Antibody Substitutions Against Molybdopterin-Guanine Dinucleotide Biosynthesis Protein B

The target is molybdopterin-guanine dinucleotide biosynthesis protein B: MKVVGFCGYSGSGKTTLVEQLVARLRLAGHRVSVVKHAHHEFDIDQPGKDSHRHRAAGAYEVVIASNRRLAKIREYDVEADPNPHQLIAELSDADWVLVEGFKHADLLKIEIWRAETGQRVQYPHDPFVVAIATDSPEALPSPTQLPVLDLNDADAVTAFLIRQAARHDYRSPYDDADNEAAYVAPAADAEPARRAGAAARRHDGAG

The starting antibody Fv, numbered sequentially along its heavy (H:) and light (L:) chains, with target residues left unprefixed, is: VH: EVKLVESGPELKKPGETVKISCKASGFTYTNYAMNWVKQAPGKGLKWMGWINFDTGRLTYADDFKGRFAFSLETSASTAYLQINNLKNEDTATYFCARHRRNLGGFAYWGQGTTLTVSS VL: DIVMTQAPATLSVTPGDRVSLSCRASQSISYRLYWYQQKSHESPRLLLKYATSLASGIPSRFSGSGSGSDFTLTINSVEPEDVGMYYCQNYESGLVTFGGGTKLEIK

In silico complex, binder last:
């Protein structure tokens, strides 16, 4: 199972890019699942449905299934602050998990940045940021040697993820198997710092 | 198995320079940051910053911008902490520490290097 | 800019006592808290990850609770080998802050 996060401020284009990547990874033959951080209250259920009535009556958790769909809704008794690694553990049988949000997390992630938002960048001080997706590479406020990807070219971002697939092999931080043989990535992990072609880095010169 | 081995104790005078090494072995990840942590005698742990072993990217904590420099020798899997213009307040044990993959905490620590700065 | 405050500074206890160590963040740090034990003349050892989860090889007498800005490390029944310093640490997008520490002593 491969895991990659997508961090950036509201309005940076995270959701749009994740949607495009889901579609492209699926067409490439991968089963793709998504974890999303919701910053506000949400309810994907509808008033008047049996599941909604059960939750309104105080059910802690409702599971609904048909022959083609399963939904699970949990109502926390006390305000929860979910760790994204715990949310990833709720998923099964995925080839890729795309994590939208959780910008402070210890996940390998791509930072999404637009100059128009004027927001602070995270990649200078976050060792878990492995690439930047932006519409304005020349406007990045700090120099970087990280790969700089075109936010508007989802095919290029998809190709980057597939080329880097072994890097994204996921080991849960809750796994007690730290004393087992370490995963050995394919030769890509042995490569020196990347000197990727200019096409994805028009103005992101040397870092 | 991951192992971090630091250089031996140092005795220095004010105004001198010291270079502490941390040799890493057994790691297999490409996303790798070496962190440095200061502990003055009888005091707590103070994070100094990190250097990414893969890319050479680095960050210093605010209190360690200036006389402190992180560097790497990638062919020897070794990270370095250099302290210039040594002061008495630099007397401390210095640890290297590393994240485990997908863990914001430090699963791996060097044994510590004791630095004594005295006139 | 996050300040981590640990209390008390020193605990003197008898073996078998149940003890609690406090760690408070100046603002919410969600779940991103780690606990370390440091014995005299040793490196720190990771005790707890994400505030509540035991690290590999840590005895079950250690437990953690809390979320947001208030966190507690509990030792259910103190043993003589538990003497040492205990530190909390936050993690926030590659930035790290340690608390001032709590010294645990046996009388």
């Amino acid at each position: 199972m491969k895991v990659v996060g997508f961090c950036g401020y509201s309005g940076s284009g995270k959701t749009t890019l994740v949607e495009q990547l889901v579609a492209r990874l699926r067409l490439a033959g991968h089963r793709v699942s998504v974890v999303k951080h919701a910053h506000h209250e949400f309810d994907i259920d509808q008033p008047g449905k049996d599941s909604h009535r059960h939750r309104a009556a105080g059910a802690y958790e409702v599971v609904i299934a048909s022959n083609r769909r399963l939904a699970k809704i949990r109502e926390y008794d006390v305000e929860a602050d979910p760790n994204p690694h715990q949310l990833i553990a709720e998923l099964s049988d995925a080839d890729w998990v795309l994590v939208e949000g959780f910008k402070h997390a210890d996940l390998l992630k791509i930072e999404i940045w637009r100059a128009e938002t004027g927001q602070r960048v995270q990649y200078p001080h976050d060792p878990f940021v492995v690439a930047i997706a932006t519409d304005s590479p020349e406007a990045l406020p700090s120099p970087t040697q990280l790969p700089v990807l075109d936010l508007n070219d989802a095919d290029a971002v998809t190709a980057f993820l597939i080329r880097q697939a072994a890097r994204h092999d996921y080991r849960s931080p809750y796994d007690d198997a730290d004393n087992e043989a370490a995963y050995v990535a394919p030769a890509a992990d042995a490569e020196p710092a990347r000197r990727a072609g200019a096409a994805a880095r028009r103005h992101d010169g040397a870092g | 198995e991951v192992k971090l081995v630091e250089s031996g104790p140092e005795l220095k005078k004010p105004g001198e320079t010291v270079k502490i090494s941390c040799k890493a072995s057994g790691f297999t990840y490409t996303n790798y940051a070496m962190n440095w942590v200061k502990q003055a005698p009888g005091k707590g742990l103070k994070w100094m910053g990190w250097i990414n072993f893969d890319t050479g990217r680095l960050t210093y904590a605010d209190d360690f911008k200036g006389r402190f420099a992180f560097s790497l020798e990638t062919s020897a899997s070794t990270a370095y902490l250099q302290i210039n213009n040594l002061k008495n307040e630099d007397t401390a044990t210095y640890f290297c520490a590393r994240h485990r993959r997908n863990l914001g905490g430090f699963a791996y620590w060097g044994q510590g290097t004791t630095l004594t700065v005295s006139s | 800019d996050i300040v981590m405050t640990q209390a008390p500074a020193t605990l003197s206890v008898t073996p078998g006592d149940r003890v609690s160590l406090s760690c408070r963040a100046s603002q919410s740090i969600s779940y991103r808290l780690y606990w370390y034990q440091q014995k005299s003349h040793e490196s720190p050892r990771l005790l707890l990850k994400y505030a509540t989860s035991l690290a590999s090889g840590i005895p079950s007498r250690f437990s953690g609770s809390g979320s947001g800005s208030d966190f507690t490390l509990t030792i259910n029944s103190v043993e003589p080998e538990d003497v040492g310093m205990y530190y909390c640490q936050n993690y926030e997008s590659g930035l790290v802050t340690f608390g001032g520490g709590t010294k645990l002593e046996i009388k």

Every structure and binding effect described here is predicted by computation, not measured.

Would N to D at position H:102, with E to F at L:92, be a step backward for this binder?

Result: Yes, predicted binding worsens sharply. H:N102 packs against H85 and Y170 and hydrogen-bonds to the R171 backbone, while aspartate only grazes them, perhaps because it cannot donate that bond. L:F92 keeps its predecessor's contact with H104, though neither substitution is tested alone. The starting design remains the template, the best design so far.

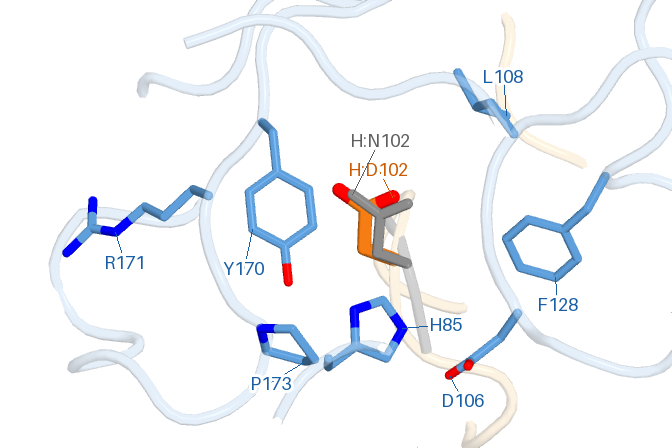
N to D at H:102 near H85, Y170 and R171, with the old side chain gray, the new orange and target residues blue. Here and below, any dashes link polar atoms that lie close in one sampled model; the description keeps to bonds found in a majority of the models.

Does R to Q at position L:32 compromise recognition of the target?

Result: No, predicted recognition improves. Arginine only rests against H104, whereas glutamine hydrogen-bonds to its backbone and packs against D106. Neighboring L:Y31 gains hydrogen bonds to D106, although some heavy-chain contacts disappear. The shorter, neutral amide seems to fit this loop better. This mutant becomes the template.

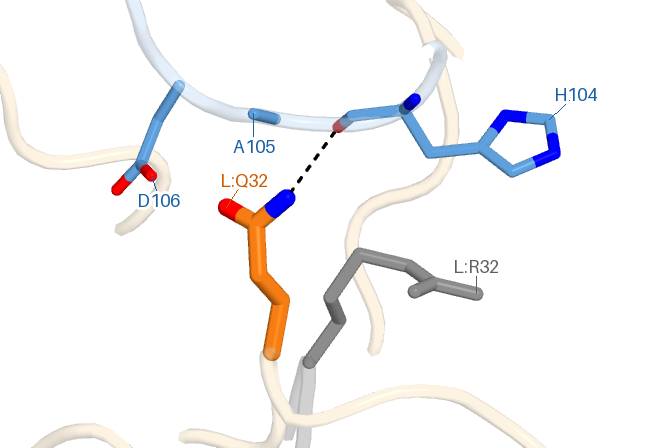
R to Q at L:32 beside H104, A105 and D106.

Is a mutant with L to D at H:103 and Y to F at L:31 worth ordering over the template?

Result: No, predicted binding drops. H:D103 still touches P173 but brings a negative charge close to D106. L:F31 still packs against N83 and P84 but, lacking a hydroxyl, loses the hydrogen bonds to D106. Either could explain the drop.

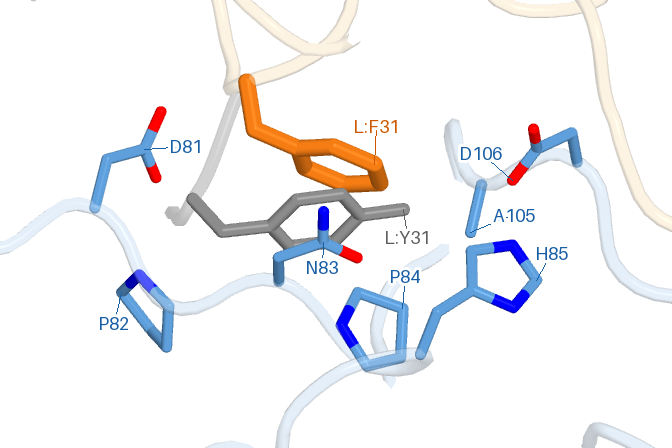
Y to F at L:31 near N83, P84, A105 and D106.

Would Y to N at position L:34 set the binder back?

Result: Yes, modelled binding is far worse. The tyrosine only brushes D106, and asparagine makes no lasting target contact. Yet L:Y31 loses its bond to the D106 backbone and L:Q32 its packing on D106, suggesting that the ring supports its neighbors.

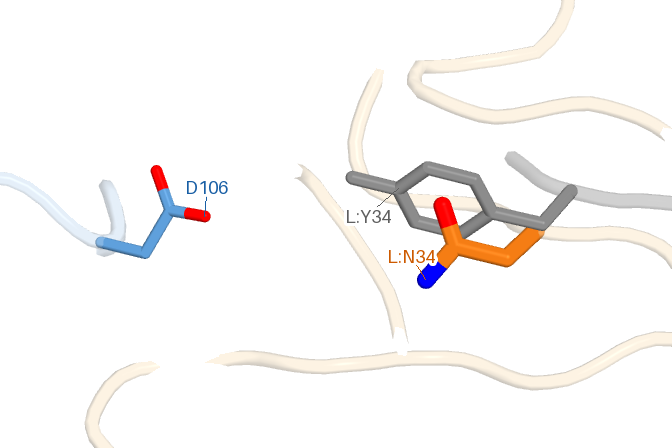
Y to N at L:34, shown with D106.

Do I to L at L:29 and Y to P at L:50 compromise recognition?

Result: Yes, predicted recognition suffers badly, and no reliable binding arrangement emerges. In the template, L:I29 hardly reaches D81, while L:Y50 hydrogen-bonds to D106 and lies against P173 and Y174. Proline lacks both the hydroxyl and the reach, making it the likelier cause.

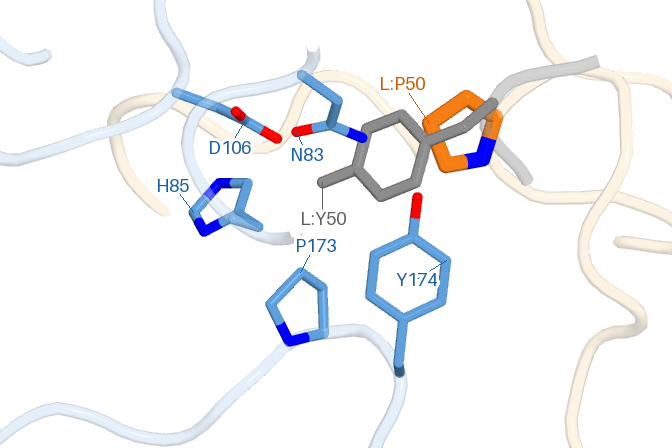
Y to P at L:50, laid onto the earlier design's pose, near D106, P173 and Y174.

Does a mutant with F to K at H:27 and Y to A at L:31 bind better or worse than the template?

Result: Much worse, in the prediction, and the antibody sits differently. H:K27 forms a salt bridge with D175, where phenylalanine only skimmed E180. L:A31 gives up the tyrosine's contacts with N83, P84 and D106, which may have held the original pose.

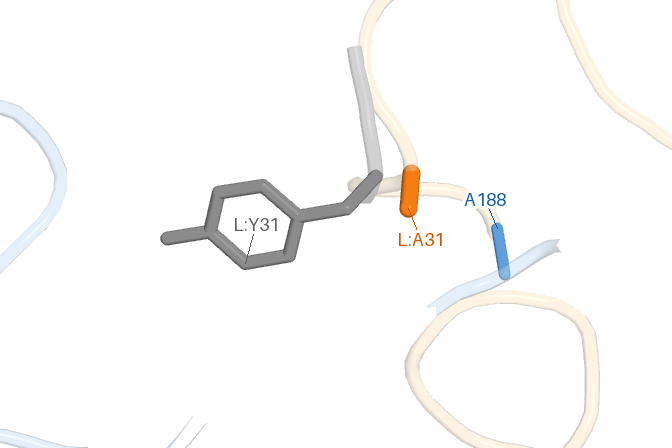
Y to A at L:31 near A188, with the old binder laid onto the new pose.

Would S to A at L:30, with Y to W at L:34, be a step backward?

Result: Yes, predicted binding worsens. Alanine touches D81 but loses serine's hydrogen bond to it. Tryptophan, like tyrosine, only grazes D106, but the pose shifts, L:Y31 loses its bonds to D106 and L:Q32 stops packing there. Extra bulk may disturb this cluster, though the two effects cannot be separated.

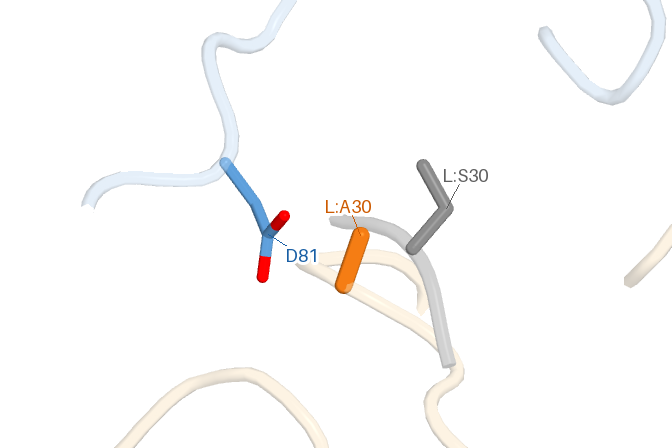
S to A at L:30 beside D81, with the old binder laid onto the new pose.

Do A to P at H:33 and T to S at H:55 impair recognition?

Result: No, computed recognition improves. Proline packs against P127 as alanine does, and serine stays as marginal to Q145 as threonine. Elsewhere, H:R100 trades packing on D178 for a hydrogen bond to the S172 backbone. Proline may stiffen its loop, but the contacts do not clearly explain the gain. Both substitutions enter the template.

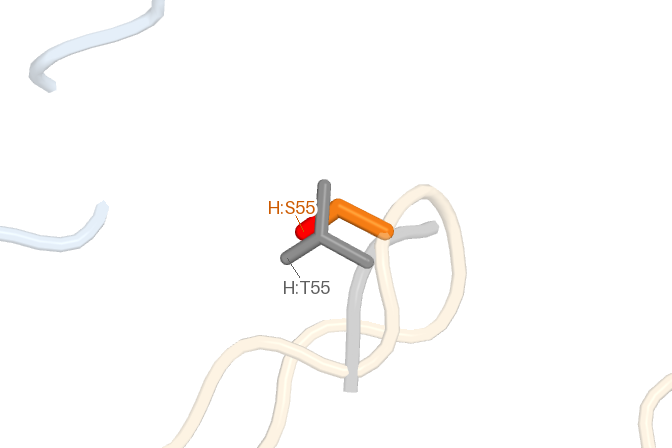
T to S at H:55, with no target residue close enough to draw.

Should a mutant with Y to H at H:32 and N to G at H:102 be ordered over the template?

Result: No, expected binding falls, and the pose shifts. Histidine keeps tyrosine's contact with F128 but loses L108. Glycine retains a main-chain bond to H85 but loses asparagine's packing and its bond to R171. Both smaller residues probably leave target surface uncovered.

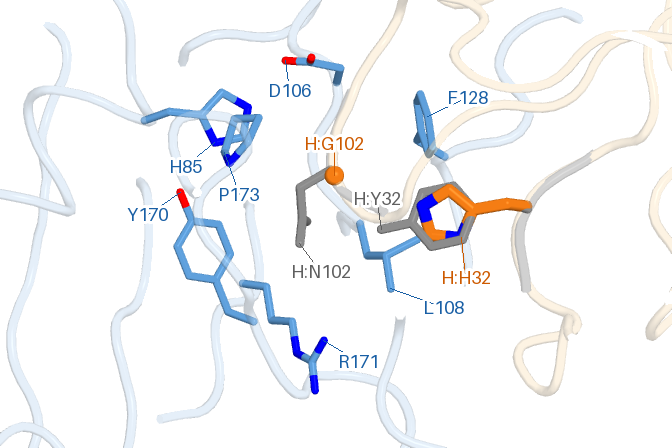
Y to H at H:32 and N to G at H:102 near H85, L108, F128, Y170 and R171.

Would S to A at L:53, with Y to W at L:91, be a step backward?

Result: No, a predicted step forward. Alanine preserves serine's packing on Y174. Tyrosine touches only F128, while tryptophan spans D106, P127 and F128. The pose shifts, and L:S93 gains a backbone bond with H104. The broader ring plausibly helps, though it is not tested alone. Both substitutions join the template.

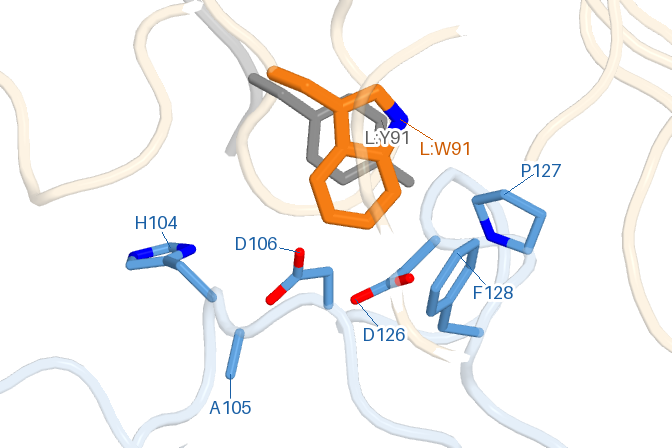
Y to W at L:91 beside D106, P127 and F128.

Does F to V at position H:27 compromise recognition?

Result: No, predicted recognition is essentially unaffected. Phenylalanine hardly meets V184, while valine packs against E180. H:R98 gains a salt bridge with E180, but H:R100 loses contacts with S172 and P173. Gains and losses appear to cancel, and the template keeps phenylalanine.

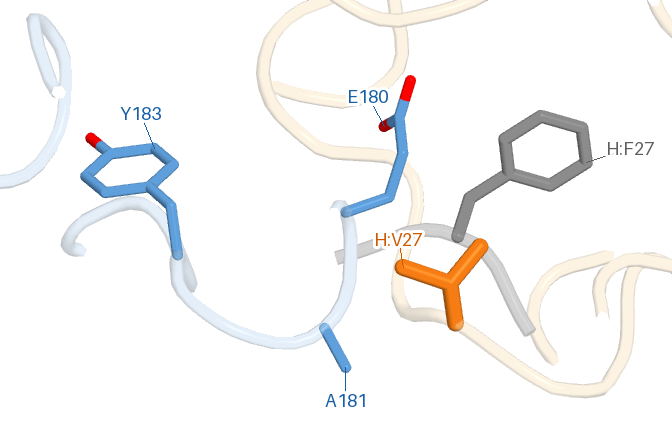
F to V at H:27 near E180, A181 and Y183.

Does a mutant with S to L at H:55 and Y to K at L:50 bind better or worse?

Result: Worse; modelled binding drops. Leucine adds contacts with Q145 and L146. Lysine forms a salt bridge with D106 and still touches P173 and Y174, but loses tyrosine's bond and packing with H85. Nearby, H:N102 and L:Y31 each lose a hydrogen bond. Opposite charge alone seems a poor replacement for the ring.

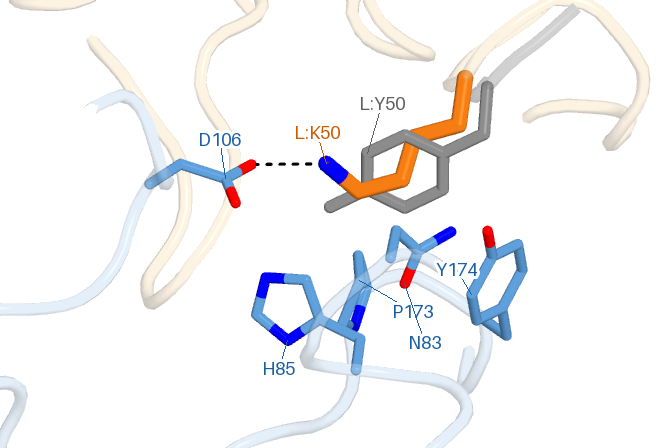
Y to K at L:50 among H85, D106, P173 and Y174.

Would Y to T at position L:50 be a step backward?

Result: Yes, predicted binding worsens. Threonine hydrogen-bonds to Y174 but gives up H85, D106 and P173, and the same H:N102 and L:Y31 bonds vanish. This lone substitution supports the inference that tyrosine's reach ties these target segments together.

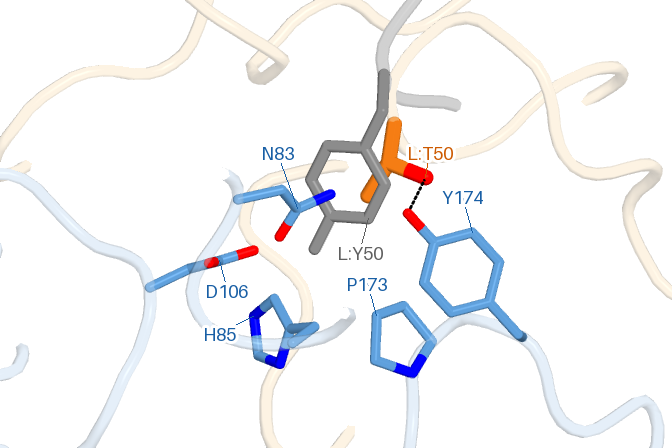
Y to T at L:50 near H85, D106, P173 and Y174.

Does Y to F at position H:108 compromise recognition?

Result: No, computed recognition stays about the same. Tyrosine only skims A177 and E180, while phenylalanine packs against E180 and Y183 in a shifted pose. H:R100 gains a bond to the P173 backbone as H:R101 loses one to D169. The hydroxyl appears dispensable, but the template stays unchanged.

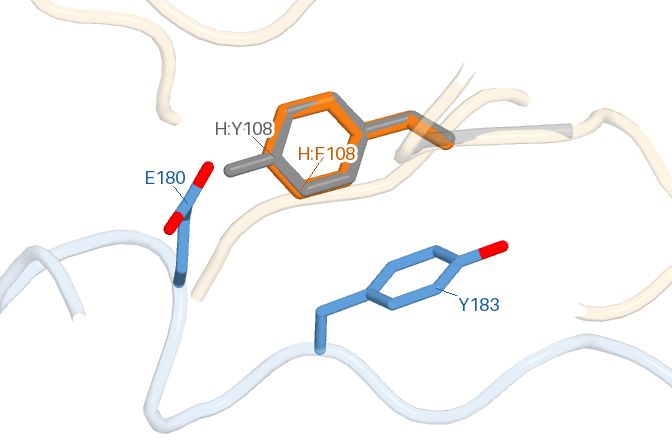
Y to F at H:108 near E180 and Y183, with the old binder laid onto the new pose.

The best design carries H:P33, H:S55, L:Q32, L:A53 and L:W91. It is predicted to bind far better than the start, with a confidently modelled interface.

Its sequence is: VH: EVKLVESGPELKKPGETVKISCKASGFTYTNYPMNWVKQAPGKGLKWMGWINFDSGRLTYADDFKGRFAFSLETSASTAYLQINNLKNEDTATYFCARHRRNLGGFAYWGQGTTLTVSS VL: DIVMTQAPATLSVTPGDRVSLSCRASQSISYQLYWYQQKSHESPRLLLKYATALASGIPSRFSGSGSGSDFTLTINSVEPEDVGMYYCQNWESGLVTFGGGTKLEIK

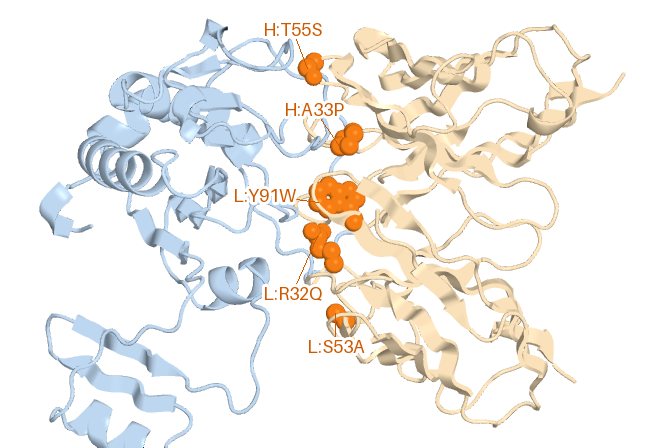
The final complex, with the target pale blue, the binder pale orange and side chains that differ from the start as orange spheres.

The predictions favor surrounding the target's D106 with neutral polar and aromatic side chains. L:Y31, L:Y34 and L:Y50 all hydrogen-bond to it in the final model, and L:Q32 packs against it while bonding to the H104 backbone. The hydrophobic P127 and F128 patch appears to suit rings, as at L:W91, H:P33 and H:Y32. H:N102 offers an amide to the R171 backbone, and L:S30 a hydroxyl to D81. H:D54 pairs with R167 and H:R57 bonds to target backbone, though neither is tested.

The predictions disfavor replacing the tyrosines at L:34 and L:50 and, on evidence from paired substitutions only, losing L:Y31 or H:N102 or placing an acid near D106. Hydrophobic swaps at the peripheral H:27 and H:108 make little predicted difference, and a new salt bridge is no guarantee of improvement.